# Editing a nanobody against a ThiS family protein

Target, a ThiS family protein from Planctomycetaceae: MPRVFIPPHVRRLVDGQKQIEVEGSTVEKLVSNLDAQYPGVREVLCLDGALKPGLAVAVDGSMSNRGLHQSVKQESEVHFLPAVGGG

Starting nanobody, numbered sequentially: QVQLVESGGGLVQAGGSLTLSCVASGRTFSIDMMGWFRQAPGKEREFVAAIYLEAGITNYADSVKGRFTISRDDAKNTVYLQMNSLKPEETAVYYCAAMRIVDYDSLEIIPVYWGQGTQVTVSS

All structures and outcomes here were computed, and no binding was measured.

## CDR2 and the target's C-terminal stretch

Trial 1 combined p.Tyr52Glu and p.Ala55Leu in the binder's CDR2. Tyr52 had rested against target Met63 and Leu81 and hydrogen-bonded to the Pro82 backbone, while Ala55 touched target His79. The pair was predicted to be very harmful. No reliable complex emerged, perhaps because a charged glutamate suited those greasy neighbours poorly, though neither edit was tried alone.

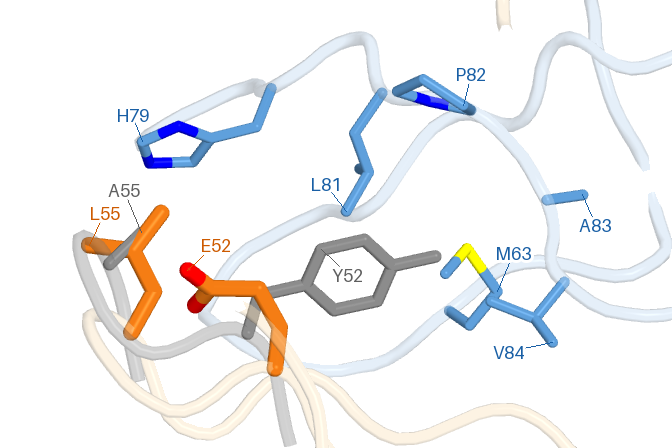
Edits p.Tyr52Glu and p.Ala55Leu near target Met63, His79, Leu81 and Pro82, with old side chains gray, new ones orange and target residues blue. In every panel, a dashed line is a polar contact in that particular model; only those that persist from model to model count as bonds in the text.

Trial 2 made p.Thr58His, p.Tyr104Phe and p.Ile109Val. Thr58 had formed backbone hydrogen bonds with target Gly61 and Met63. In CDR3, Tyr104 covered target Pro7, Pro8, His9 and Pro82, and Ile109 lay along Pro82, Ala83 and Val84. Together the edits were predicted to be harmful. His58 only grazed Met63, Phe104 lost Pro7, and Val109 merely brushed Pro82 and Ala83, so any of them could have contributed.

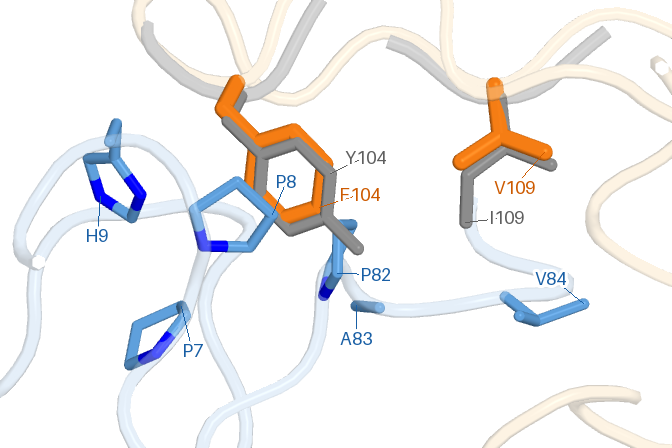
Edits p.Tyr104Phe and p.Ile109Val beside target Pro7 to His9 and Pro82 to Val84.

Trial 3 was p.Ile57Leu, at a CDR2 residue nestled among target Ala58, Gly61, His79 and Leu81. This was predicted to be very harmful. Leucine kept those partners, but the binder's Ala55 lost target His79, Thr58 lost its backbone bond to Gly61, and Tyr104 lost Pro7. Moving the side chain's branch point probably shifted how the binder sat.

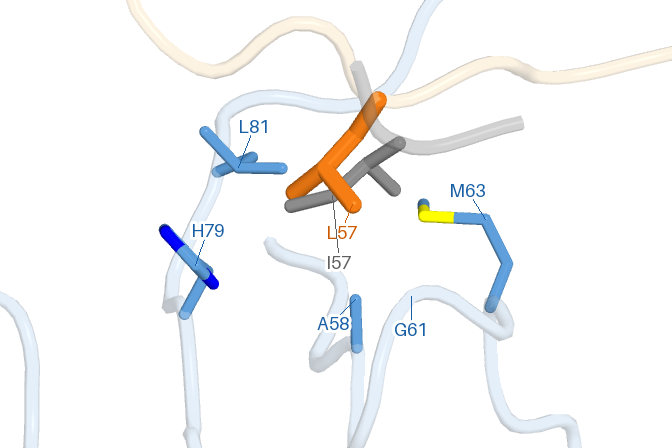
Edit p.Ile57Leu among target Ala58, Gly61, Met63, His79 and Leu81.

Trial 4 tested p.Ile109Val alone, shortening the side chain that spanned target Pro82 to Val84. The prediction was again harmful. Valine held only Pro82, suggesting that isoleucine's extra carbon provided useful reach along this hydrophobic stretch.

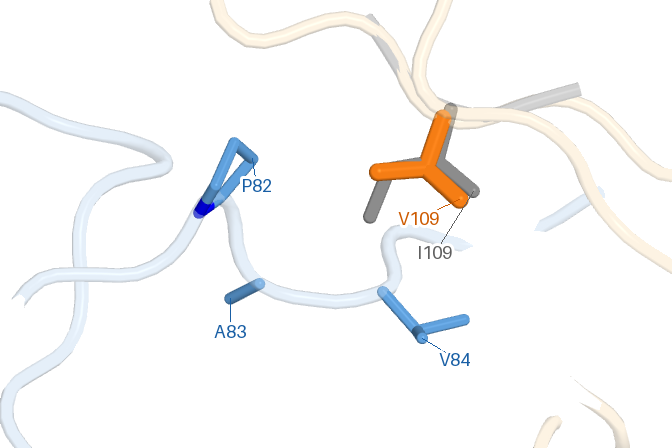
Edit p.Ile109Val beside target Pro82, Ala83 and Val84.

## The loops around target His9 and Pro82

In trial 5, p.Tyr104His replaced the ring covering target Pro7 to His9 and Pro82. It was predicted to be harmful. Histidine kept Pro8 and His9 but lost Pro7 and Pro82, although binder Asp105 now met His9. Prolines pack well against aromatic faces, and the smaller, more polar ring probably could not bridge the patch.

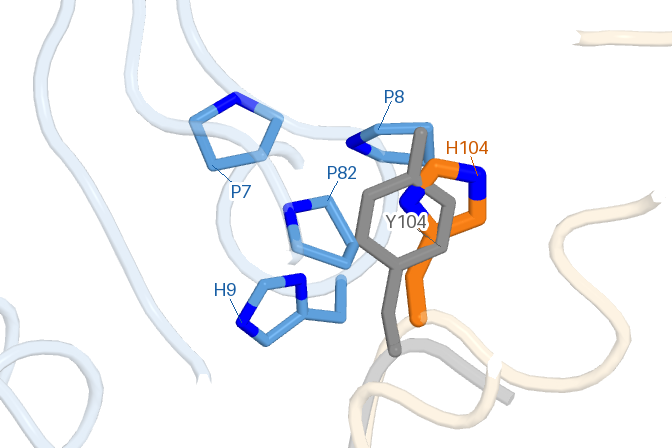
Edit p.Tyr104His with target Pro7, Pro8, His9 and Pro82.

Trial 6 paired p.Met99Gly and p.Leu107Phe in CDR3. Met99 had skimmed target Val84, and Leu107 sat against target Gly54, Leu55 and Pro82. The combination was predicted to be very harmful. Phe107 added target His9 and Lys52, but Gly99 made no lasting contact, Tyr104 lost Pro7 and Ile109 lost Ala83. The ring may have crowded the loop, or glycine may have loosened it.

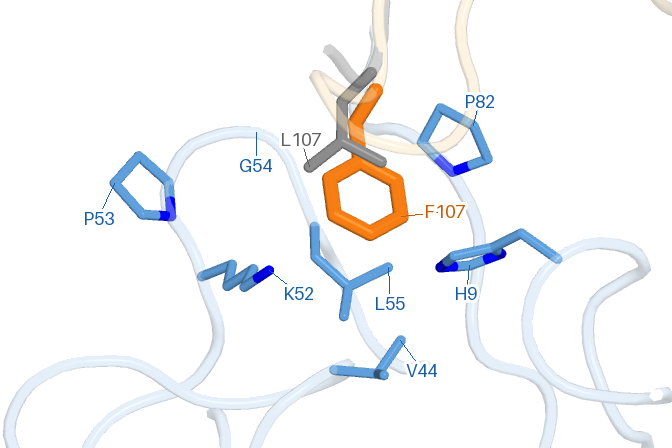
Edit p.Leu107Phe near target His9, Lys52, Gly54, Leu55 and Pro82.

Trial 7 brought together p.Tyr52Met, p.Ile57Val and p.Leu107Phe. The old Tyr52 and Ile57 shared target Leu81, while Leu107 met target Gly54, Leu55 and Pro82. These edits were predicted to be very harmful, leaving no trustworthy binding arrangement. Methionine lacked tyrosine's hydroxyl and valine was shorter than isoleucine, but the cause could not be separated.

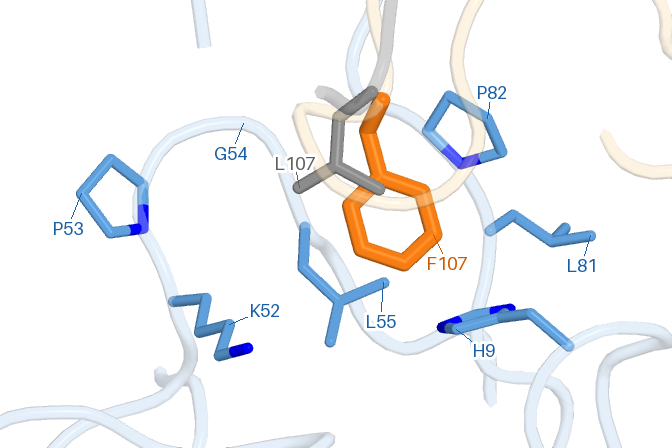
Edit p.Leu107Phe with target His9, Lys52 to Leu55, Leu81 and Pro82.

Trial 8 applied p.Tyr52Trp and p.Tyr104Ser to the tyrosines that both touched target Pro82, one through its backbone and one through packing. Their replacement was predicted to be very harmful. The complex could not be modelled with confidence. Tryptophan may have been too bulky and serine too small.

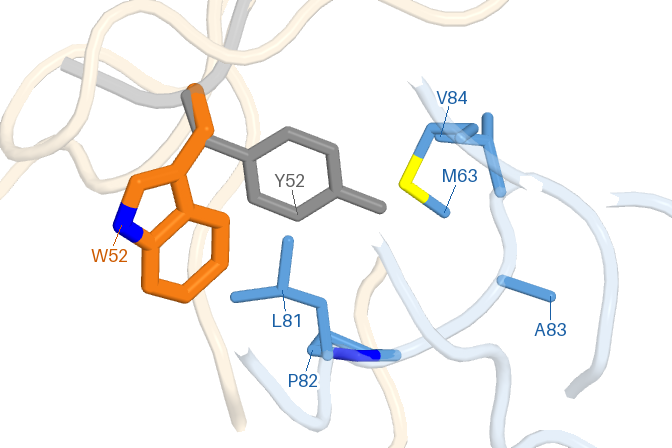
Edit p.Tyr52Trp near target Met63 and Leu81 to Val84.

Trial 9 introduced p.Ala55Tyr and p.Leu107Pro. Ala55 had touched only target His79, and Leu107 met target Gly54, Leu55 and Pro82. The pair was predicted to be helpful and became the parent sequence. Tyr55 reached target Phe5 as well as His79, while Pro107 kept leucine's partners. Binder Tyr104 gained a backbone hydrogen bond with His9, and Asp105 met His9 and formed a salt bridge with target Lys52. Wider aromatic packing, a stiffer CDR3 or both could explain the gain.

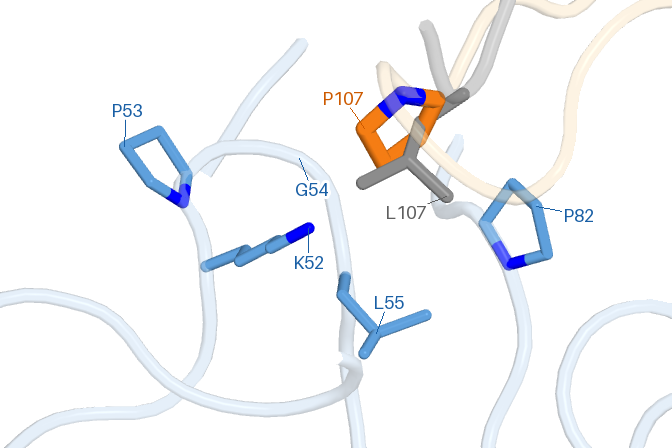
Edit p.Leu107Pro beside target Lys52 to Leu55 and Pro82.

## CDR3 from the rim to the centre

Trial 10 was p.Asp103Ser, at a residue that just brushed target Pro82. Predicted to be helpful, it was carried into the parent sequence. Serine stayed equally peripheral and Tyr104 lost its backbone bond with His9, so the contacts did not explain the improvement.

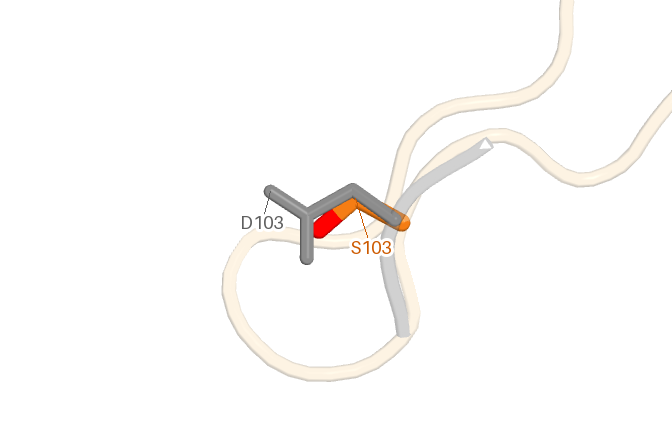
Edit p.Asp103Ser, with no target residue near enough to draw.

Trial 11 combined p.Tyr104Glu and p.Pro107Trp. Tyr104 had covered target Pro7 to His9 and Pro82, and Pro107 met target Gly54, Leu55 and Pro82. The result was predicted to be very harmful. Glu104 kept His9 and formed a salt bridge with target Arg12, while Trp107 spread onto target Pro7, Val10 and Leu45, among others, and hydrogen-bonded to the Val44 backbone. However, CDR2 lost packing and backbone bonding at Gly61, and Tyr52 left Met63. The new contacts apparently came at the expense of the original fit.

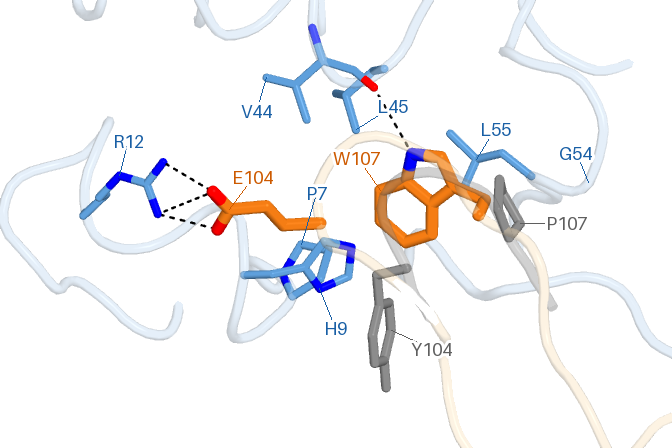
Edits p.Pro107Trp and p.Tyr104Glu near target Pro7, His9, Arg12, Val44, Leu45, Gly54 and Leu55.

In trial 12, p.Pro111Leu changed a CDR3 residue with no persistent target contact. It was predicted to be very harmful. Leucine also stayed clear of the target, yet Thr58 lost its backbone bonds to target Gly61 and Met63, and framework Phe37 left Val84. Proline probably helped by holding the loop in shape.

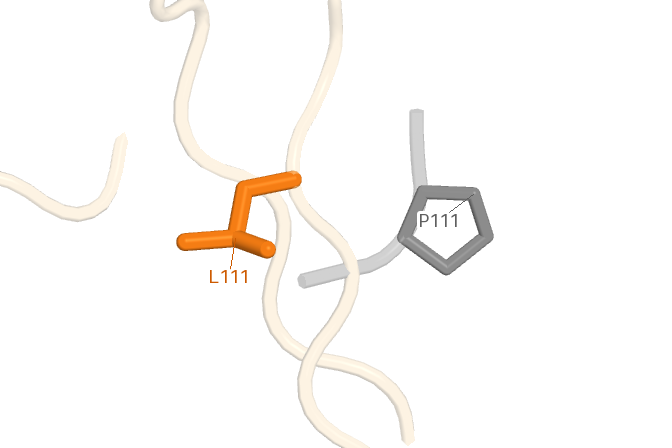
Edit p.Pro111Leu, with the old binder laid onto the new pose and no target residue near enough to draw.

Trial 13 made p.Ser103Asn and p.Ile109Ser. Ser103 had grazed target Pro82, whereas Ile109 lay firmly along Pro82 to Val84. This pair was predicted to be very harmful. Asn103 had no stable contact, Ser109 only skimmed target Ala83 to Gly85, and Phe37 lost Val84. Given trial 4, lost hydrophobic bulk at binder position 109 was a likely contributor.

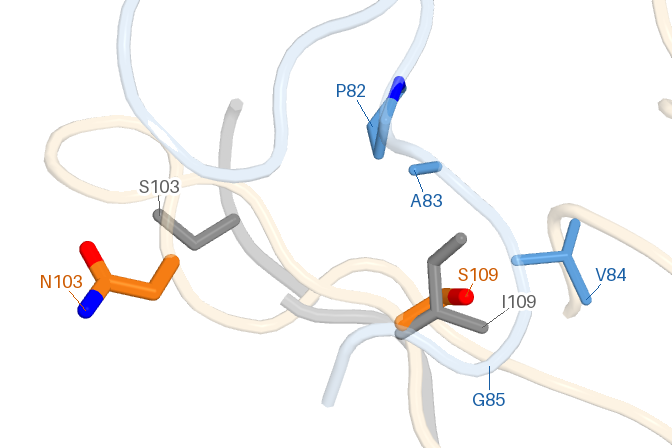
Edits p.Ile109Ser and p.Ser103Asn with target Pro82 to Gly85.

Trial 14 reversed a charge with p.Glu108Arg, at a residue in faint contact with target Pro82. The edit was predicted to be harmless but offered no clear gain, and it was not kept. Arginine remained just as marginal, suggesting that charge mattered little here.

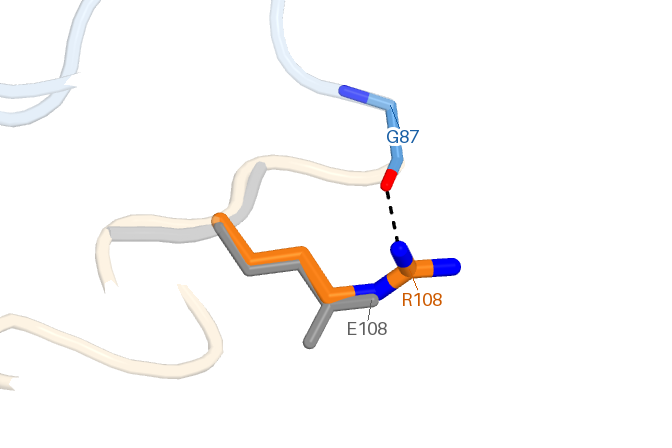
Edit p.Glu108Arg near target Gly87.

Trial 15 tried p.Tyr104Arg on the ring spanning target Pro7 to His9 and Pro82. This substitution was predicted to be very harmful. Arginine found no steady partner, Thr58 lost its backbone bonds, and Pro107 traded target Gly54 for His9. A flexible, charged chain was probably a poor substitute for a broad ring against prolines.

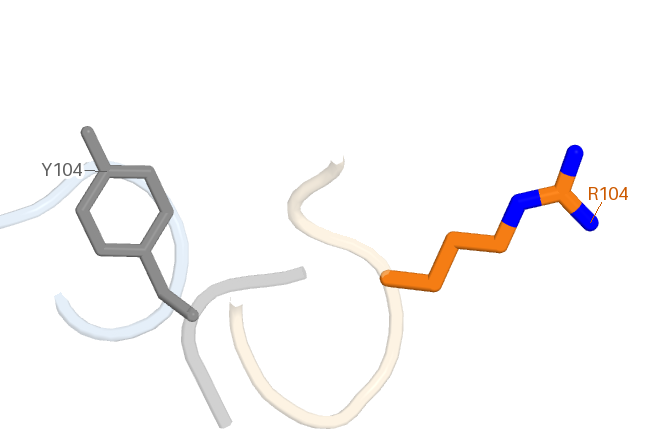
Edit p.Tyr104Arg, with the old binder laid onto the new pose and no target residue near enough to draw.

## Contacts at target Val84, His9 and His79

Trial 16 combined p.Met33Ile, p.Asp105Glu and p.Ile110Glu. Met33 in CDR1 had lightly touched target Val84, Asp105 met target His9, and Ile110 had no regular partner. The set was predicted to be helpful and entered the parent sequence. Ile33 and Met99 now pressed against Val84, and Tyr52 hydrogen-bonded to its backbone. Glu105 kept His9, and Glu110 stayed off the target. A snugger fit around Val84 was a plausible reason, although no edit was isolated.

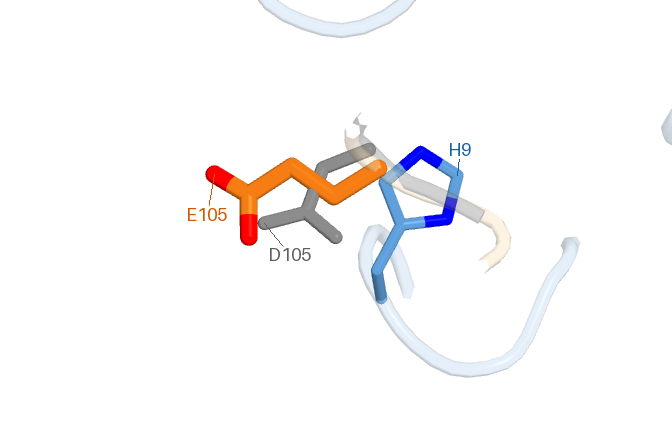
Edit p.Asp105Glu beside target His9.

Trial 17 paired p.Ile101Val and p.Tyr104Met. Both CDR3 residues had contacted target Pro82, with Tyr104 also covering Pro7 to His9. Together they were predicted to be harmful. Val101 retained Pro82, while Met104 lost Pro8 and kept the rest. Thinner coverage of the prolines may have been responsible.

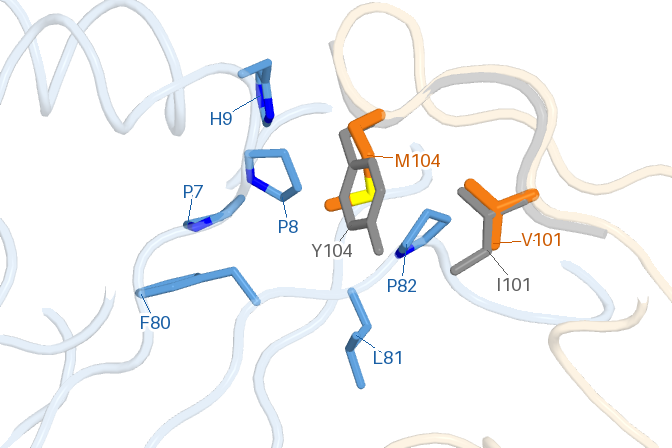
Edits p.Tyr104Met and p.Ile101Val near target Pro7 to His9 and Phe80 to Pro82.

Trial 18 made p.Ile57Tyr and p.Glu105Gln. Ile57 had sat among target Ala58, Gly61, His79 and Leu81, and Glu105 against target His9. The edits were predicted to be very harmful. Gln105 kept His9, and Tyr57 added target Met63 and a hydrogen bond to His79. But Tyr55 lost target Phe5 and Thr58 lost a bond to the Gly61 backbone, so the larger ring may have displaced its neighbours.

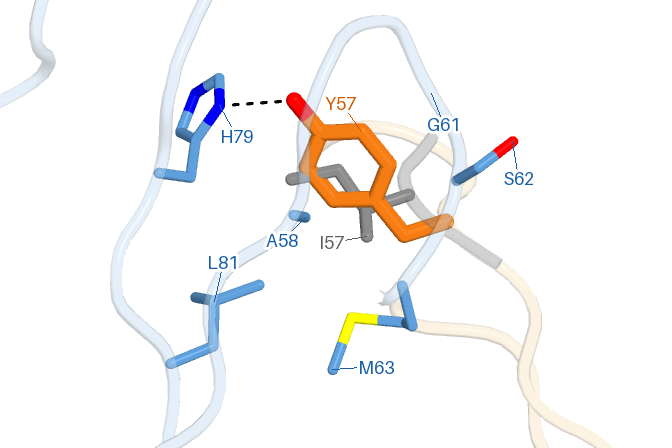
Edit p.Ile57Tyr among target Ala58, Gly61 to Met63, His79 and Leu81.

## What this target wants

The best design came from trial 16 and carried p.Met33Ile, p.Ala55Tyr, p.Asp103Ser, p.Asp105Glu, p.Leu107Pro and p.Ile110Glu. It was predicted to be far better than the start, with a confidently modelled interface.

Final nanobody: QVQLVESGGGLVQAGGSLTLSCVASGRTFSIDIMGWFRQAPGKEREFVAAIYLEYGITNYADSVKGRFTISRDDAKNTVYLQMNSLKPEETAVYYCAAMRIVSYESPEIEPVYWGQGTQVTVSS

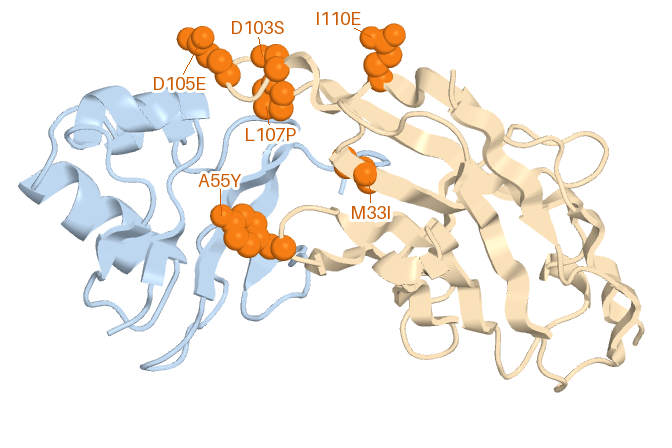
The final complex, with the target pale blue, the binder pale orange and side chains differing from the start shown as orange spheres.

The predictions favored close hydrophobic packing along target Leu81 to Val84. The binder enclosed Val84 with Ile33, Phe47, Ala50, Tyr52, Met99 and Ile109, where isoleucine beat valine. Tyr52 also supplied hydrogen bonds to the target backbone, though it was never changed alone.

In CDR2, they favored isoleucine's particular shape at position 57 and intact backbone pairing between Thr58 and target Gly61 and Met63. In CDR3, they favored tyrosine at 104 across the target's prolines and His9, with Pro111 supporting the loop. Aromatic Tyr55 against target Phe5 and His79 and compact Pro107 against Gly54 and Leu55 were favored as a pair. At the rim, binder position 103 preferred serine to aspartate, and 108 accepted either charge.

The predictions argued against replacing Tyr52, Ile57 or Tyr104, shrinking Ile109 or removing Pro111. Large rings at binder positions 57 and 107 appeared only in designs that fared badly, and their extra contacts came with losses elsewhere in the interface.